# Fitting a nanobody to a PaaI family thioesterase

An exposed protein surface that mixes oily and charged groups poses an awkward problem. A binder can gain by covering the hydrocarbon, but any polar group it buries needs a partner to replace the lost water. The site here, on a PaaI family thioesterase from Myxococcota, offered such a mixture across helices, strands and loops.

Target sequence: MWIEDMQPKMSLFRLPYSAKLVGNPDTGVLHGGAITALLDGASGAAVFASLEEFVPIATLDLRIDYLRPAEPNRDVLARAHCYKMARNVAFTRAVAYHDDESNPIAHSVGTFMISTKTGSIK

Starting nanobody (VHH): QVQLVESGGGSVQAGGSLRLSCAASGQISDLLLVGWFRQAPGKEREGVAALIPAEGKPYYADSVKGRFTVSLDNAKNTVYLQMNSLKPEDTALYYCAAASPEDFGGGYPEGMAYWGQGTQVTVSA

The two are predicted to dock like this:
């Protein structure tokens, strides 16, 4: 997995196809856990890119709608956006796809805790 | 995997400067996040400064903002921490740490998969 692009509030990750990530060896289809990890990683990166200060972040929730299986022998891209920053919480959307974001494999919506001095639990 | 080696620690008087270096065995440009943490005796480890290699934007803890500068030399595969206007409260063991894109799903600091051995910085009054 590697970074294709990073911009303020946005990340683009690539998950290379690997036989080790296959959920169904008869079809070569990736298991859903690989797509989950990709979306969570991209979403967390988008949140971090939105920060103004080096502070801890953590995933609070990630909800994923799986629309179709990833095609065998194809890389998966994930584009994530941090679309809202509150004091202690960030909100994300992401899409997983092969080559066309309008033909997605999965969508996600996420929330992330941001530890700030005003929201510190210490 | 990635191995990180810190250097440049030492003793200085308050108001002094030090520059820490973190040499990496893997390509830093492939990492999601690389940065510096510190732990003083009896205290919790805290983030100091970091950057996303793909973005190039630095991030700082409030306590060091304006005094410390993090930077990256891709050609030397090395991350630097320039520490100016040092104070006794900056005394700590300083660690270089990194996360790959696949490791960061757990967030920060829990998603930081690679850590150096640490280099000691001591600032006397």
């Amino acid at each position: 997995m590697w970074i294709e692009d990073m911009q303020p509030k946005m990340s683009l990750f690539r998950l290379p196809y690997s036989a080790k990530l296959v959920g169904n060896p008869d079809t070569g289809v990736l298991h859903g856990g690989a797509i989950t990890a990709l979306l969570d990683g991209a979403s967390g990166a988008a949140v971090f890119a939105s920060l103004e200060e080096f502070v801890p972040i953590a995933t609070l929730d990630l909800r994923i709608d799986y629309l179709r299986p990833a095609e065998p022998n194809r890389d998966v891209l994930a584009r994530a956006h941090c679309y809202k920053m509150a004091r202690n919480v960030a909100f994300t959307r992401a899409v997983a796809y092969h080559d066309d974001e309008s033909n997605p494999i999965a969508h996600s919506v996420g929330t992330f805790m941001i530890s700030t001095k005003t929201g510190s639990i210490k | 995997q990635v191995q990180l080696v810190e250097s440049g620690g030492g003793s200085v008087q308050a108001g002094g400067s030090l520059r820490l270096s973190c040499a990496a065995s893997g390509q830093i440009s492939d990492l999601l996040l690389v940065g510096w943490f510190r732990q003083a005796p009896g205290k919790e480890r805290e983030g100091v400064a970091a950057l996303i290699p793909a973005e190039g934007k630095p991030y700082y803890a409030d306590s060091v903002k304006g005094r410390f500068t993090v930077s990256l030399d891709n050609a030397k595969n090395t991350v630097y921490l320039q520490m100016n206007s040092l104070k006794p409260e900056d005394t700590a063991l300083y660690y270089c740490a990194a996360a790959s894109p696949e490791d960061f799903g757990g967030g920060y600091p829990e998603g930081m998969a690679y850590w150096g051995q640490g280099t000691q910085v001591t600032v006397s009054a």

Every structure and binding outcome below came from computation, and none from experiment. A script chose each replacement and applied it to the best design so far, called the reference. Residues are numbered sequentially along each chain, without an antibody numbering scheme.

## E102F

The first mutant changed E102, in the nanobody's CDR3 loop, which rested against the target's M1. E102F made no appreciable difference to predicted binding.

The phenylalanine reached target M1, L15 and A37, while the neighboring binder residue P101 lost contact with target W2. The gains and the loss may have canceled. The starting design remained the reference.

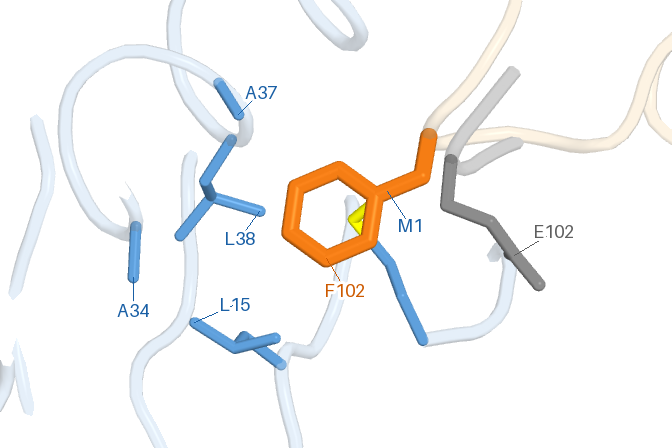
E102F beside target M1, L15 and A37, with the old side chain gray, the new one orange and target residues blue. Here and below, any dashes link polar atoms that lie close in one sampled model; the discussion ignores those that don't recur across predictions.

## Y59Q

In CDR2, Y59 lay against the target's F48, L51 and F54. With Y59Q swapped in, the nanobody was predicted to bind much like the reference.

Glutamine kept those contacts and hydrogen-bonded to the backbone of F48 and L51, suggesting that a long polar side chain could stand in for the ring. Tyrosine stayed.

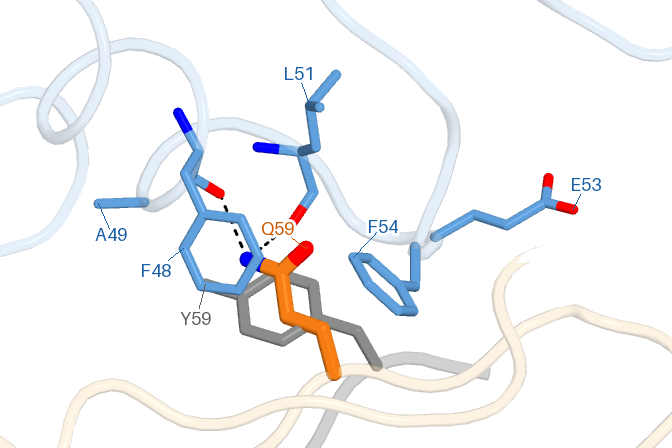
Y59Q with target F48, L51 and F54.

## Y59G

The same tyrosine, covering target F48, L51 and F54, was next replaced with glycine. The model flagged Y59G for a loss of affinity.

Glycine only grazed target E52 and F54. Since glutamine had been tolerated, the position probably needed a side chain long enough to cover this patch, aromatic or otherwise. The mutant was dropped.

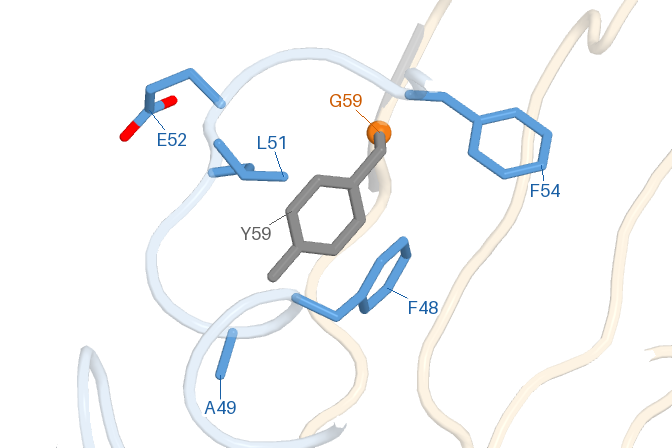
Y59G with target F48, L51, E52 and F54.

## E55L

Also in CDR2, E55 made only glancing contact with the target's M6 and A49. Under E55L, the modelled interface became stronger.

Leucine settled against target M6, Q7 and A49. Elsewhere, binder L32 gained contact with M6, and binder Y59 hydrogen-bonded to the backbone of target F48. A nonpolar side chain likely suited the methionine and alanine better than a carboxylate, which is costly to pull out of water. This mutant became the reference.

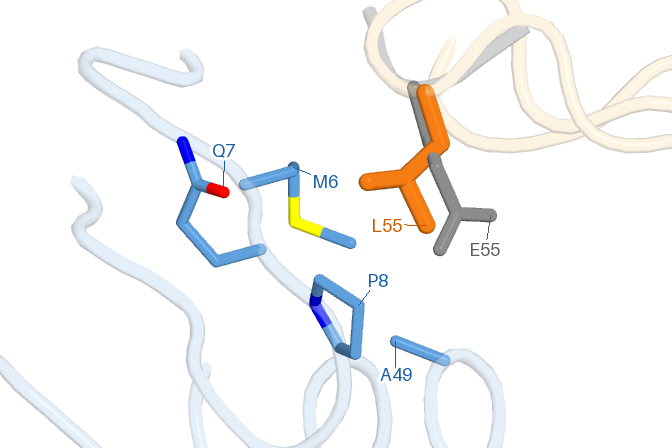
E55L with target M6, Q7, P8 and A49.

## E102A

In the new reference, CDR3's E102 just brushed the target's M1. With E102A, the nanobody was expected to bind about as strongly.

Alanine brushed M1 too. Glutamate, phenylalanine and alanine had now performed alike, so this side chain seemed to contribute little. The reference was unchanged.

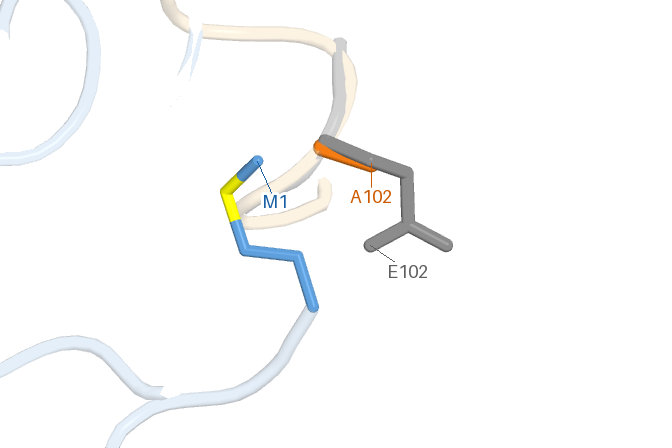
E102A next to target M1.

## F104E

F104, in CDR3, sat against the target's helical G44 and A45 and the strand residue I57. Here F104E lowered predicted binding.

Glutamate hydrogen-bonded to the backbone of target G41, but left the ring's former partners and came close to the negatively charged D40. Binder L32, I52 and Y59 also lost contacts. Charge repulsion and lost nonpolar packing probably outweighed the new bond, and phenylalanine was kept.

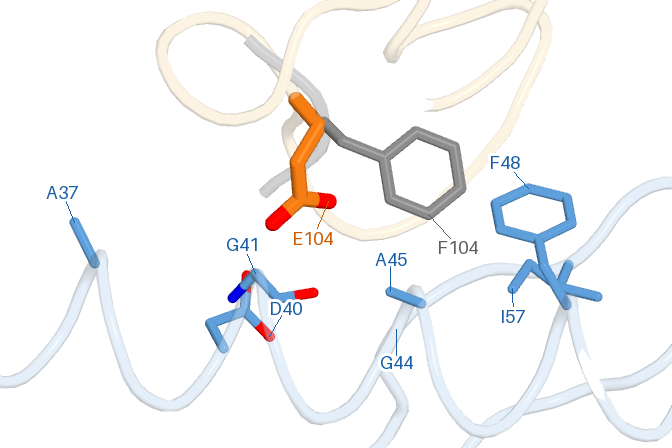
F104E with target D40, G41, G44, A45 and I57.

## G105Y

The next CDR3 residue, G105, lightly touched the target's D40, G41 and T59. G105Y left predicted binding essentially where it was.

Despite its size, tyrosine only skimmed target A37, D40 and G41, while binder G106 gained a backbone hydrogen bond to D40. There appeared to be room for a ring but little for it to grip. The replacement was not adopted.

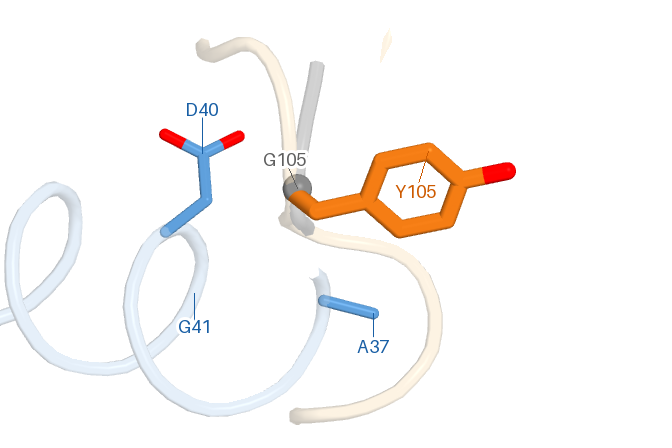
G105Y with target A37, D40 and G41.

## L31R

In CDR1, L31 sat at the fringe of the interface, scarcely reaching the target's I3. Swapping in L31R gave a nanobody expected to bind like the reference.

Arginine was just as loosely engaged with I3, and presumably kept its charge in solvent. Leucine remained.

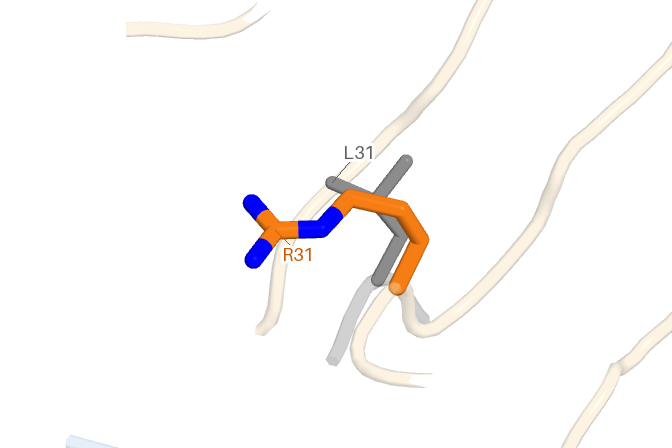
L31R, with no target residue close enough to be drawn.

## Y108R

CDR3's Y108 lay across the target's F54, V55 and P56, and its backbone hydrogen-bonded to that of I57. The model flagged Y108R for a gain in affinity.

Arginine kept P56 and reached the target's C-terminal tail, touching K122 and hydrogen-bonding to the backbone of I121. Binder G106 now made a backbone bond to target I57. Engaging the tail may have more than repaid the contacts given up. Y108R joined E55L in the reference.

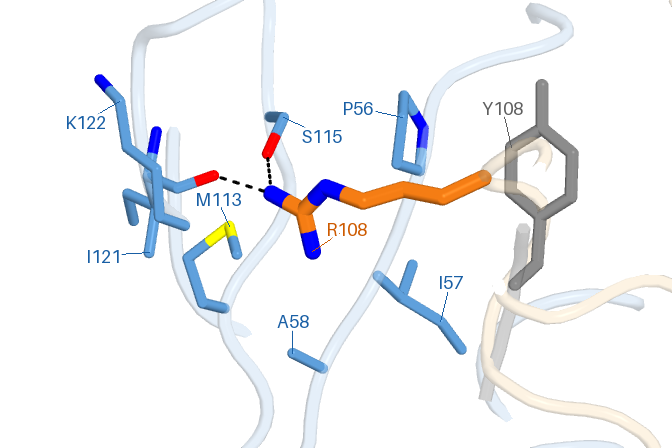
Y108R with target P56, I57, I121 and K122, the old binder laid onto the new pose.

## G107V

G107, in CDR3, made faint contact with the target's F48 and F54. Under G107V, the computed interface became far weaker.

Valine found no stable partner. Hydrogen bonds from binder Y59, Y60 and G106 to the backbone of target A49, F54 and I57, respectively, disappeared. Glycine can adopt backbone angles that a branched residue resists, so valine may have distorted the loop. The mutant was discarded.

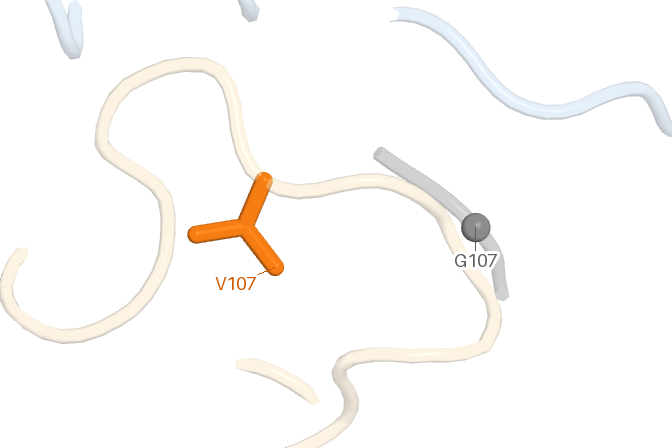
G107V, with the old binder laid onto the new pose and no target residue near enough to draw.

## R108F

The reference's R108 touched target P56 and K122 and hydrogen-bonded to the backbone of I121. Edited by R108F, the nanobody was predicted to bind more strongly.

Phenylalanine nestled among target F48, F54, V55 and I121 and restored this position's backbone bond to I57. The binder's framework also engaged the tail: E44 formed a salt bridge with K122, and G47 paired with the backbone of I121.

Both replacements at 108 reached I121, which tyrosine had not. Phenylalanine probably did best because it combined that reach with aromatic packing and had no hydroxyl or charge to accommodate. It entered the reference alongside E55L.

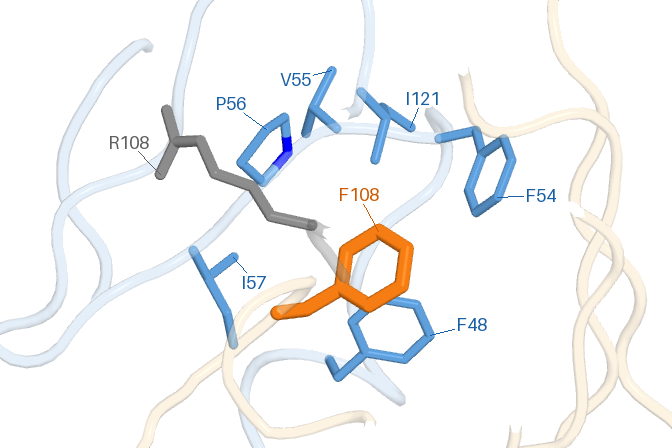
R108F with target F48, F54, V55, I57 and I121, the old binder laid onto the new pose.

## L33V

In CDR1, L33 leaned on the target's F48. Here L33V sharply lowered predicted binding.

Valine still touched F48, so the local contacts did not explain the size of the drop. Farther away, binder E44 and G47 lost their bonds to the target's tail, and binder K65 lost a salt bridge with target E53. The shorter side chain may have changed how the nanobody was seated. Leucine was retained.

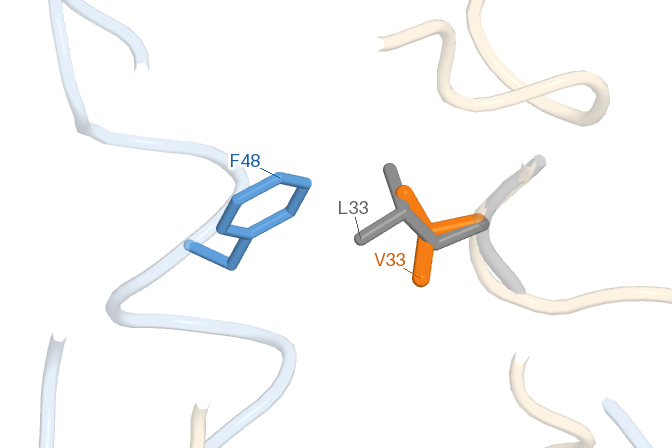
L33V against target F48.

## L32I

The adjacent CDR1 residue, L32, filled a nonpolar patch formed by the target's I3, M6, F13 and A45. L32I made little difference to predicted binding.

Isoleucine lost M6 but held the others, and its similar size and oiliness apparently sufficed. The reference kept leucine.

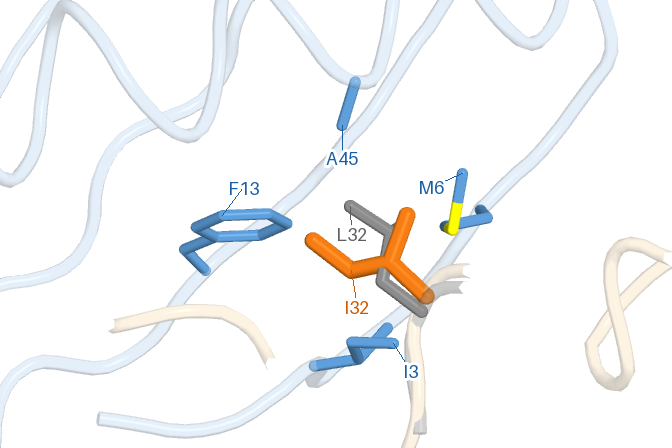
L32I among target I3, M6, F13 and A45.

## L32N

Asparagine then took the place of L32 against target I3, M6, F13 and A45. With L32N swapped in, the nanobody ended up a far weaker binder in the model.

Asparagine held only I3. The pose shifted, and binder E44 and G47 lost their bonds to the target's tail. An amide, though close to leucine in shape, was probably a poor match for a patch with no polar side chains. It was not carried forward.

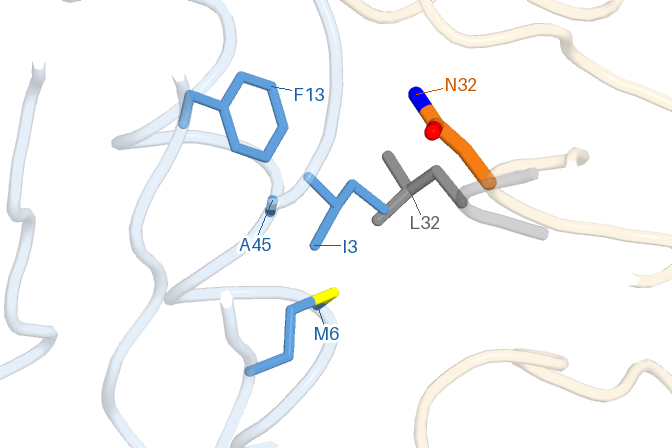
L32N among target I3, M6, F13 and A45.

## L32W

This mutant put tryptophan where L32 met target I3, M6, F13 and A45. The model flagged L32W for a loss of affinity.

Tryptophan touched I3, A45 and F48 but missed M6 and F13, and binder F104 lost its own contacts with A45 and F48. The large ring seemed to crowd that neighbor, suggesting that size mattered here as well as hydrophobicity. Leucine stayed.

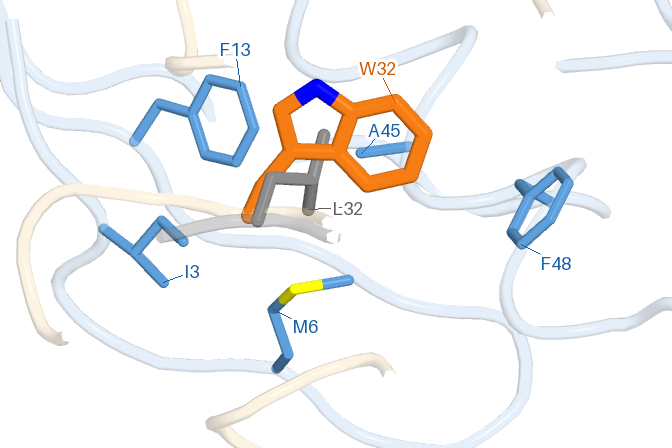
L32W with target I3, M6, F13, A45 and F48.

## What this target wants from a binder

The best design was the R108F mutant, which differed from the start by E55L and a net Y108F. It was predicted to bind far more strongly than the starting nanobody, with a confidently modelled interface.

Final sequence: QVQLVESGGGSVQAGGSLRLSCAASGQISDLLLVGWFRQAPGKEREGVAALIPALGKPYYADSVKGRFTVSLDNAKNTVYLQMNSLKPEDTALYYCAAASPEDFGGGFPEGMAYWGQGTQVTVSA

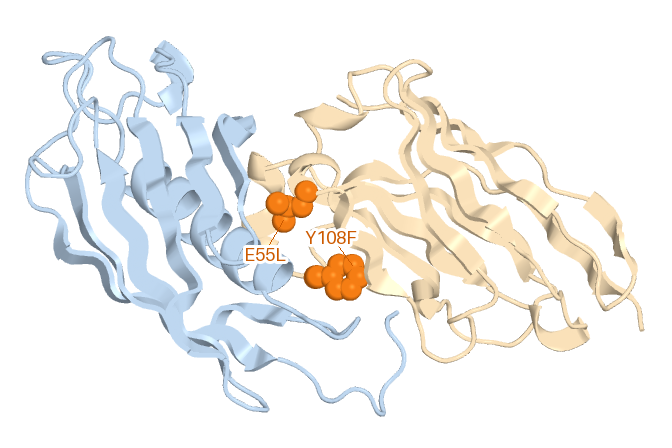
The final complex, with the target pale blue, the nanobody pale orange and side chains differing from the start shown as orange spheres.

The predictions favored well-fitted nonpolar side chains at the core. Binder position 32 suited leucine or isoleucine against target I3, F13 and A45, and position 55 preferred leucine to glutamate beside target M6. Around target F48, they favored leucine at 33, phenylalanine at 104 and 108, and a long side chain such as tyrosine or glutamine at 59. The best design also held the target's tail through binder F108 and the framework residues E44 and G47.

The predictions argued against a negative charge at 104 near target D40, a small polar or oversized residue at 32, shortening 33 to valine, stripping 59 to glycine, and replacing glycine with valine at 107. Binder positions 31, 102 and 105 tolerated the replacements tried, but offered no predicted gain.